Reading substitutions in a minibinder for a NIPSNAP domain

The target is a NIPSNAP domain-containing protein from Sphingomonadaceae.

Target sequence: MSTATTIYVIDEIVALPGKGRALLEAYHERYAPGARARGMALDRVLVSPPMWLDDDSNTITISWTIQGAPAWWGMSFQSRNDPGVADWWAEVDEMIVRRSRHFATAESDIAEICNV

Starting binder sequence: SEETMRLIRRLLQELKERTKNATEDEFMDVAEEKFLKFKKKVKDPKDQAVFARKLMIVEKDFLRRLAQ

Predicted starting complex, target first:
């Protein structure tokens, strides 16, 4: 059995009006290095609408990959046990309307979700 | 191997028993303990992947029960 099933870690962040660019810059500067050290590889960053808004909210979607469930658990435990991660989210929440994080795998790695 | 599968089942059952009435934080503490114990004893990447995936299922079931 293959051990290298890619798991996606997906952040969706709605920034306060006018704060989208600053939030993403802080994310790259303050969060991303630790995420990479925990084994996450940046997949893509998407900004909606496709421009920085001065007086309205952007939605920023950041997708990461990690190779395999064991690595995902290792990353998850490290993140949970690092007070710097909690401090980061508490600080940046001042620029955020709402955020969520989801975990996923590619359709090709899973046959069916419902009623299996 | 049969010995490895017995270890997987034992560790996951112990996790379930210790976390019947646990908070999410308590669950994760025990899960980390079992994950590290398994990883120390079993080095085969395929076996580690099996344990890790089953642990994800146990967590999902725990979170479902916690939400009720």
């Amino acid at each position: 059995m293959s051990t290298a099933t890619t798991i996606y870690v997906i952040d969706e962040i709605v920034a306060l009006p006018g704060k989208g660019r600053a939030l993403l810059e802080a994310y790259h500067e303050r969060y991303a290095p630790g995420a990479r050290a925990r084994g996450m590889a940046l997949d893509r960053v998407l900004v909606s609408p496709p421009m920085w808004l001065d007086d309205d909210s952007n939605t920023i979607t950041i997708s990461w990959t990690i190779q395999g469930a064991p690595a995902w658990w290792g990353m998850s435990f490290q993140s949970r046990n690092d007070p710097g991660v909690a401090d980061w989210w508490a600080e940046v929440d001042e620029m955020i309307v709402r955020r969520s994080r989801h975990f996923a795998t590619a359709e090709s790695d899973i046959a069916e979700i419902c009623n299996v | 191997s049969e010995e490895t599968m017995r270890l997987i089942r034992r560790l996951l059952q112990e996790l379930k028993e210790r976390t019947k009435n646990a908070t999410e934080d308590e669950f994760m503490d025990v899960a980390e303990e079992k994950f590290l114990k398994f990883k120390k004893k079993v080095k085969d990447p395929k076996d580690q992947a099996v344990f890790a995936r089953k642990l994800m299922i146990v967590e999902k079931d725990f979170l479902r029960r916690l939400a009720q």

Every structure and binding outcome here is predicted by computation, and none has been measured.

What does A52M do in the binder's third helix? It makes a far poorer predicted binder, so the starting design remains the incumbent, the best so far. Binder Ala52 sits against target Ala69 and Pro70, with a backbone hydrogen bond to target Trp73. Methionine keeps these contacts and adds packing on Trp73. The contacts alone do not explain the drop, but the space may be too tight for a long side chain.

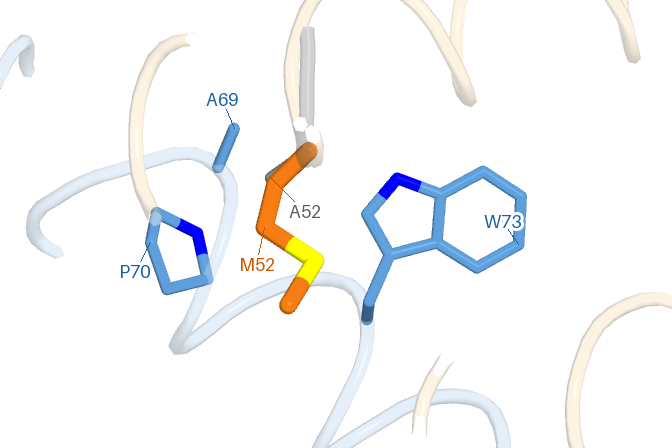
A52M beside target Ala69, Pro70 and Trp73, with the old side chain gray, the new one orange and target residues blue. Here and below, any dashes link polar atoms that lie close in one sampled model; a bond that most other predictions lack is treated as absent in the text.

How does K46L fare, earlier in the same helix? Computed binding is about the same, and the incumbent stays. Binder Lys46 only grazes target Met1 and Thr3, and leucine only grazes Thr3. With so little contact, trading a charge for a hydrocarbon probably matters little.

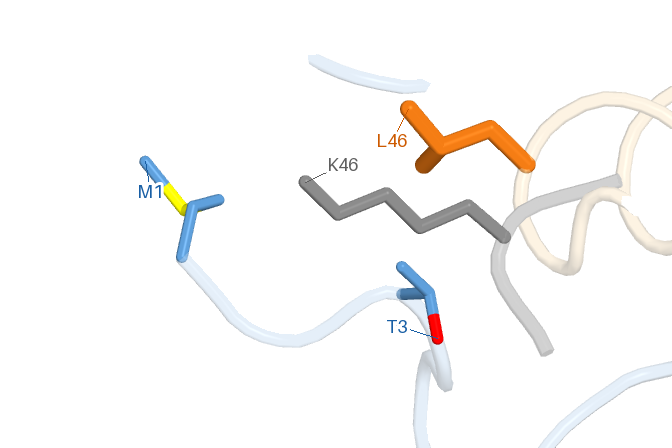
K46L with target Met1 and Thr3.

What follows from E32D in the second helix? This candidate ranks far worse. Binder Glu32 lies against target Phe77 and hydrogen bonds to target Asn81. Aspartate keeps the charge but is one carbon shorter, so it may lack the reach. That reading is tentative, because the prediction cannot place the new residue reliably.

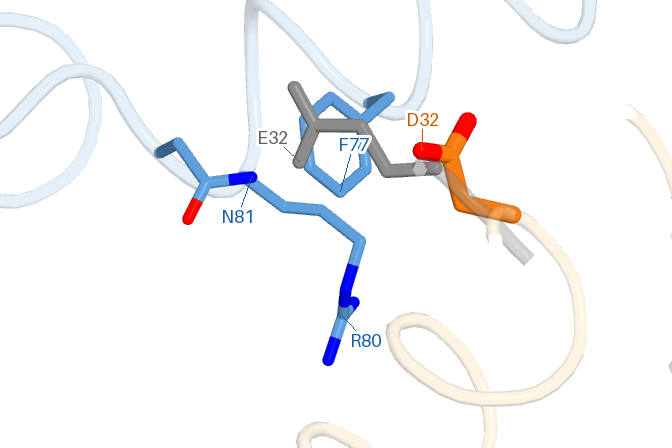
E32D with target Phe77, Arg80 and Asn81.

And E32Q at the same position? The ranking hardly moves, and glutamate is kept. Glutamine, similar in length but neutral, still rests on target Phe77, although the hydrogen bond to target Asn81 is gone. Neither that bond nor the negative charge appears essential.

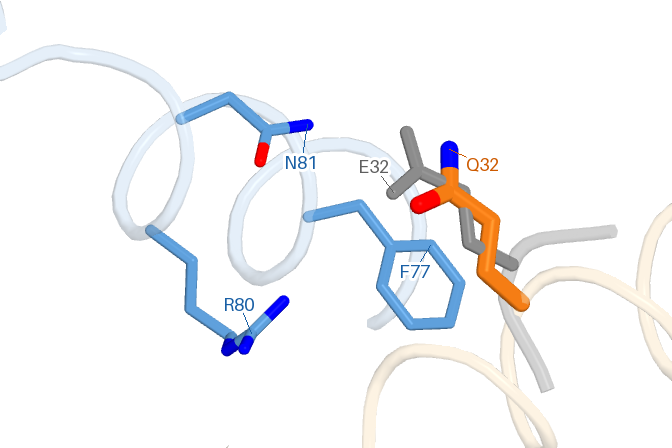
E32Q near target Phe77, Arg80 and Asn81.

Where does E32L land? It is expected to reduce affinity sharply. Leucine keeps the packing on target Phe77 without the bond to Asn81, while binder Ala31 shifts from target Phe77 to Trp73. Since glutamine loses the same bond harmlessly, the variants together suggest that this position needs both length and a polar tip.

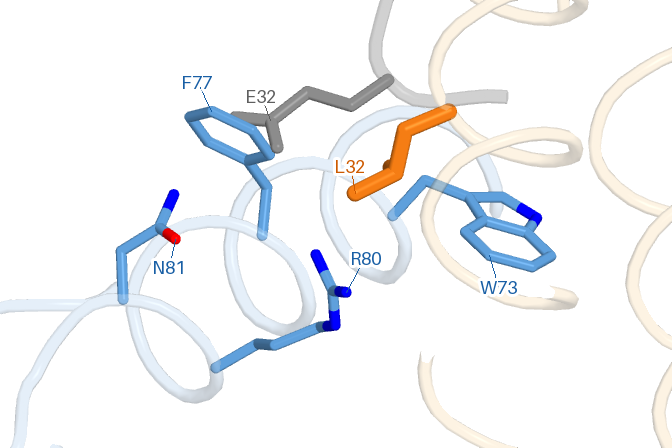
E32L with target Trp73, Phe77, Arg80 and Asn81.

What is the effect of F35I, a turn further along the second helix? Computed binding goes down. The ring of binder Phe35 spans target Pro70, Trp73 and Phe77, whereas isoleucine meets the aromatic residues but misses Pro70. Binder Ala31 moves from Phe77 to Trp73, and binder Glu32 loses its bond to target Asn81. The smaller, branched side chain seems to cover this patch less well.

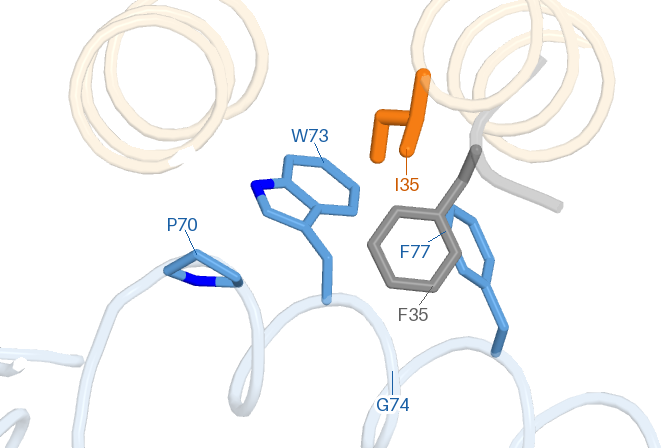
F35I beside target Pro70, Trp73, Gly74 and Phe77.

How does M28F, also in the second helix, compare with the incumbent? The two rank about level, so methionine stays. Like binder Met28, phenylalanine nestles against target Trp73, Phe77 and Arg80. A salt bridge appears between binder Glu24 and target Arg80 without evident benefit. The site apparently accepts either a flexible or an aromatic hydrophobic group.

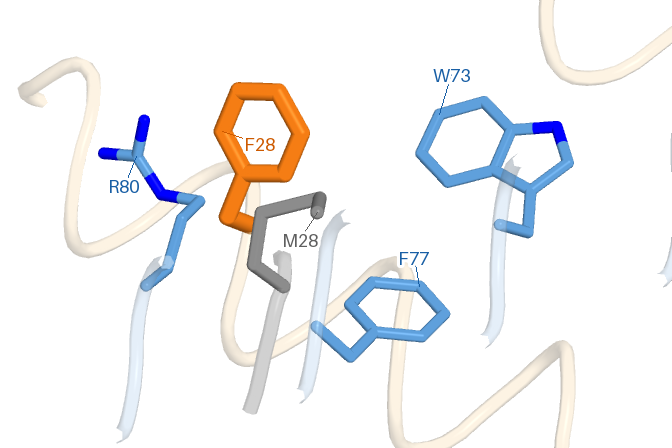
M28F with target Trp73, Phe77 and Arg80.

What happens with A49F in the third helix? Predicted affinity is essentially unchanged, and the substitution is not kept. Both side chains touch target Thr3 and Pro70, and binder Arg53 gains a hydrogen bond to the backbone of target Ile113. There seems to be room for a ring here, but little reward for one.

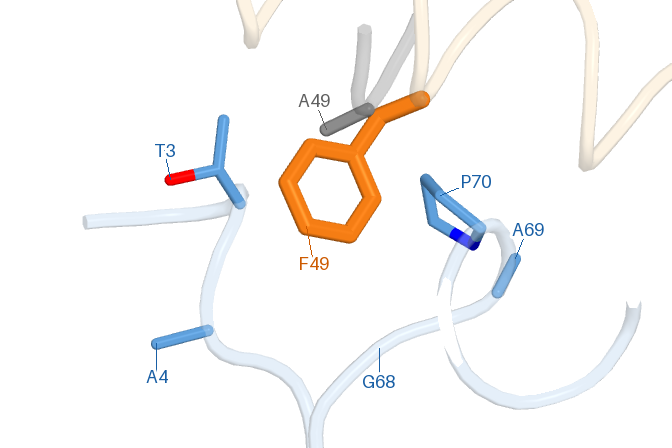
A49F among target Thr3, Ala4, Gly68, Ala69 and Pro70.

How does the calculation treat F35L? It disfavors this candidate. Leucine, like isoleucine, holds on to target Trp73 and Phe77 but loses Pro70. Again binder Ala31 swaps Phe77 for Trp73, and the bond from binder Glu32 to target Asn81 disappears. The same result from two differently branched side chains suggests that the breadth of the flat phenyl ring is what counts.

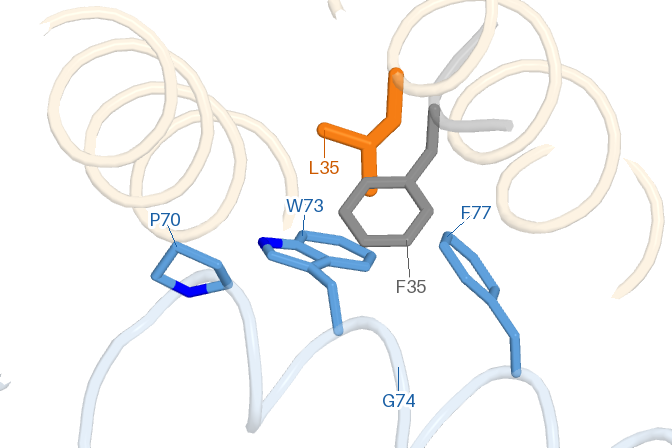
F35L with target Pro70, Trp73, Gly74 and Phe77.

What does E59Y do in the third helix? It is expected to enhance affinity greatly, and this candidate becomes the incumbent. Binder Glu59 leans only on target Trp73, while tyrosine reaches Trp72 and Phe103 as well. Nearby, binder Met56 gains contact with target Ile7 and Phe103. An aromatic ring probably suits this cluster of rings better than a carboxylate, which is costly to shield from water. Later candidates carry Tyr59.

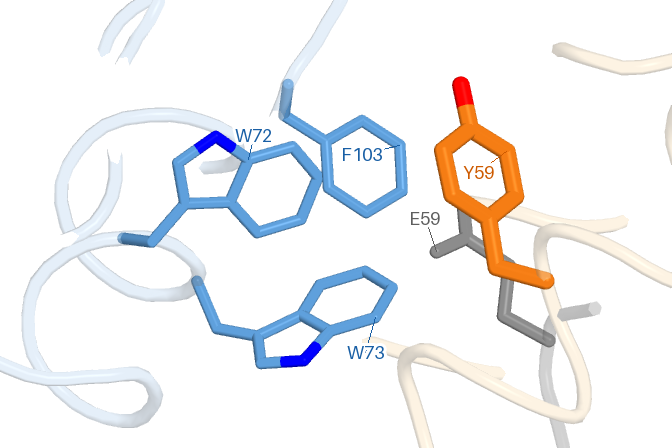
E59Y beside target Trp72, Trp73 and Phe103.

How does M56V fare, one turn back along that helix? It is a poorer predicted binder than the new incumbent. Binder Met56 touches target Ile7, Ala69, Trp72, Trp73 and Phe103, but valine reaches only the tryptophans. Binder Tyr59 also loses Phe103. Valine is hydrophobic too, so the likely problem is that it is too short to fill the site.

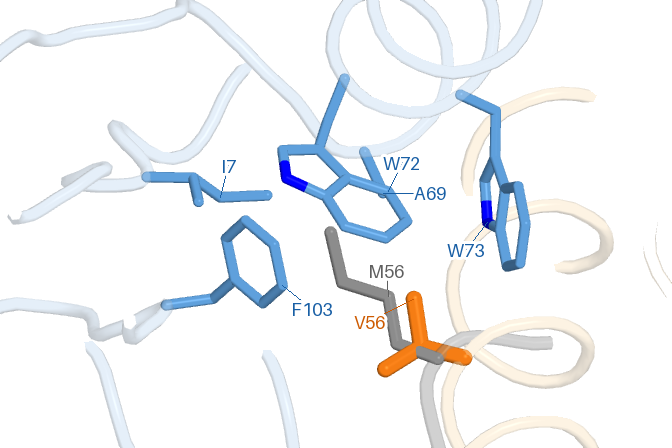
M56V among target Ile7, Ala69, Trp72, Trp73 and Phe103.

And what of M56H? Computed binding goes down steeply, so Met56 stays. Histidine gives up methionine's packing and merely brushes target Trp73, while binder Tyr59 loses target Trp72 and Phe103. A rigid, polar ring seems a poor match for this hydrophobic site. Both substitutions at position 56 disturb Tyr59, suggesting that these binder neighbors pack as a unit.

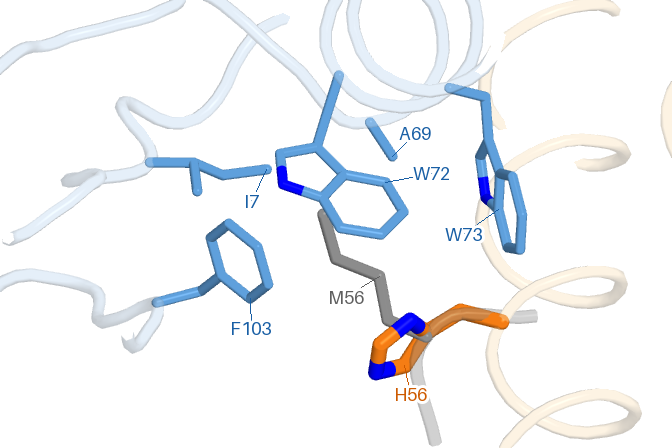
M56H with target Ile7, Ala69, Trp72, Trp73 and Phe103.

What comes of M28D in the second helix? The candidate ranks worse. Aspartate stays against target Arg80 and forms a salt bridge with it, but loses methionine's contact with target Trp73 and Phe77. Given that phenylalanine is tolerated here, covering those rings appears to be worth more than an added charge pair.

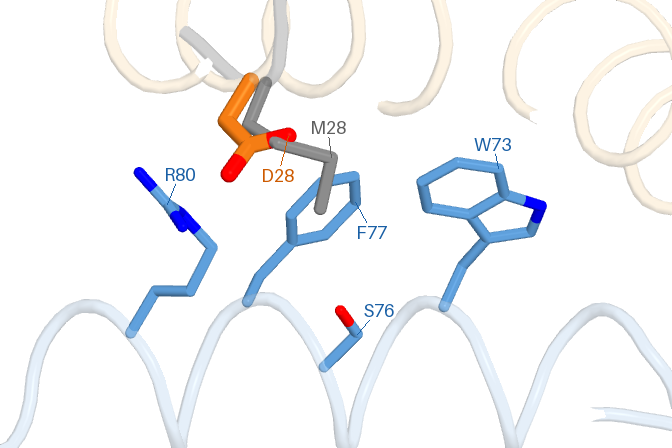
M28D near target Trp73, Ser76, Phe77 and Arg80.

How does K60V compare, in the third helix? It is a better predicted binder and becomes the incumbent, carrying E59Y/K60V forward. Binder Lys60 has no consistent contact with the target, and valine only skims target Phe103. Elsewhere, binder Arg53 gains a hydrogen bond to the backbone of target Ser2, and binder Ala49 loses target Pro70. These small shifts do not clearly explain the gain, though removing a charge beside the hydrophobic patch may help.

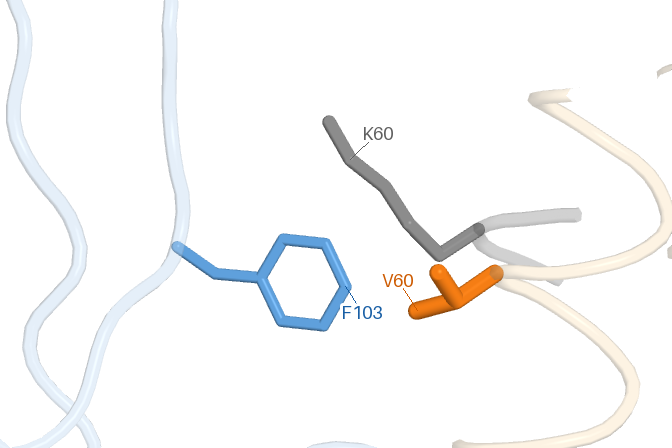
K60V with target Phe103.

What is the result of L55M in the same helix? The calculation shows no real preference, and leucine is retained. Either side chain rests against target Trp73, with no other contact changing. These similarly sized hydrophobic residues appear to do the same job.

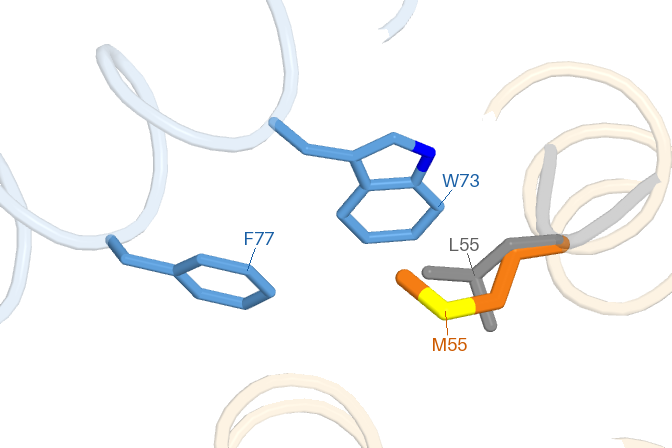
L55M beside target Trp73 and Phe77.

Where does K46T rank? It comes out about even with the incumbent, which stays. Binder Lys46 now lies against target Met1, while threonine makes only glancing contact with Met1 and Thr3. As with leucine earlier, the side chain facing this loop of the target seems to matter little.

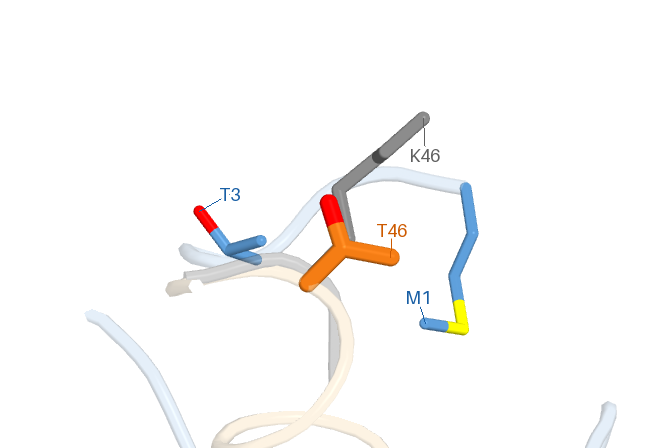
K46T near target Met1 and Thr3.

What does A49M change? Computed binding holds steady, and alanine is kept. Binder Ala49 touches target Thr3, whereas methionine meets target Ala4 and Pro70. Binder Arg53 loses its bond to the backbone of target Ser2 with no net penalty, which cautions against crediting that bond for the effect of K60V.

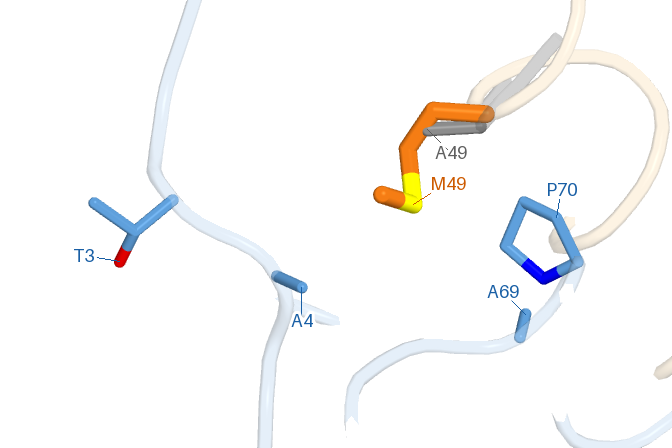
A49M with target Thr3, Ala4, Ala69 and Pro70.

How does A52V fare? It is strongly disfavored by the calculation. Valine keeps alanine's contacts with target Ala69 and Pro70 and the backbone hydrogen bond to Trp73, and adds packing on that tryptophan. However, binder Phe35 loses target Trp73, binder Ala49 loses target Thr3, and binder Arg53 loses its bond to target Ser2. Together with the methionine result, this suggests that extra bulk here wedges the surfaces apart.

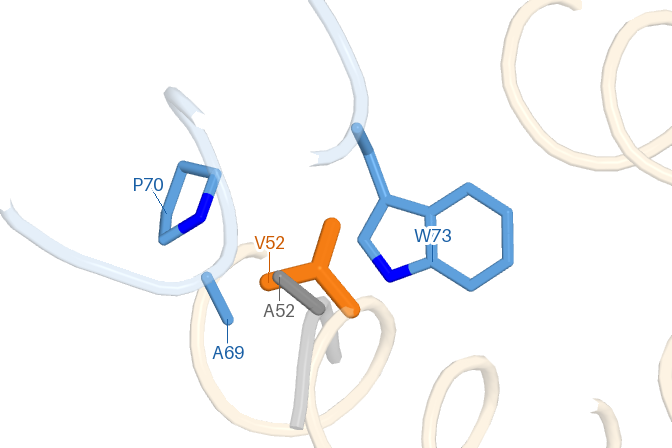
A52V beside target Ala69, Pro70 and Trp73.

What follows from D29N in the second helix? Expected affinity is much the same, and the incumbent stays. The salt bridge from binder Asp29 to target Arg80 becomes a hydrogen bond from asparagine. A neutral partner seems sufficient, perhaps because binder Asp25 still pairs with the same arginine.

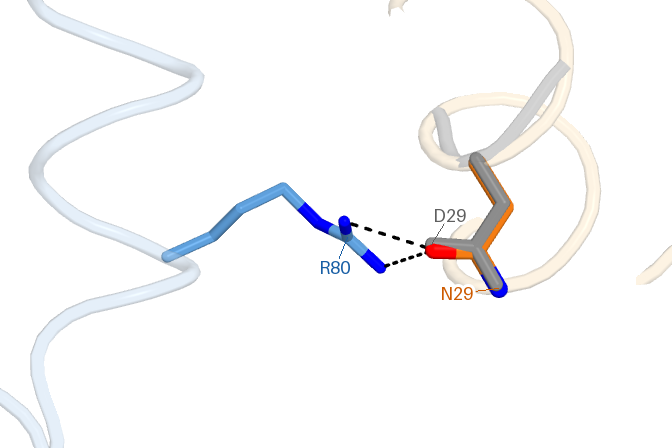
D29N with target Arg80.

The best design overall carries E59Y/K60V. It is a far better predicted binder than the start, and its interface is modelled with confidence.

Final binder sequence: SEETMRLIRRLLQELKERTKNATEDEFMDVAEEKFLKFKKKVKDPKDQAVFARKLMIVYVDFLRRLAQ

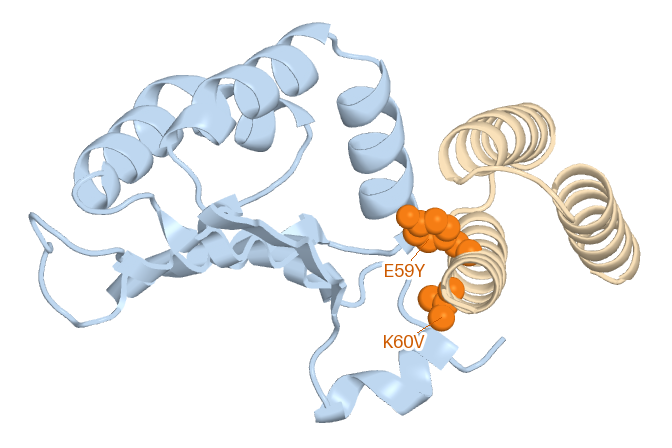
The whole final complex, with the target pale blue, the binder pale orange and the E59Y/K60V side chains as orange spheres.

The predictions favor a binder whose second and third helices cover the target's hydrophobic surface around Pro70, Trp72, Trp73, Phe77 and Phe103. On the binder, that means aromatic rings at positions 35 and 59, a long, flexible hydrophobic side chain such as methionine at 56, and a small alanine at 52, where the surfaces seem to meet closely. Methionine or phenylalanine serves at 28, and leucine or methionine at 55. Valine is preferred to lysine at 60, for reasons that remain unclear.

Beside target Phe77 and Asn81, the predictions favor a long polar residue, glutamate or glutamine, at binder position 32. Target Arg80 is met by binder Asp25, which is not varied here, and by either aspartate or asparagine at 29. Binder positions 46 and 49 tolerate the substitutions tried. What the calculation disfavors is added bulk at 52, a short or polar side chain at 56, a branched aliphatic one at 35, a shortened or nonpolar one at 32, and a salt bridge at 28 that comes at the cost of hydrophobic packing.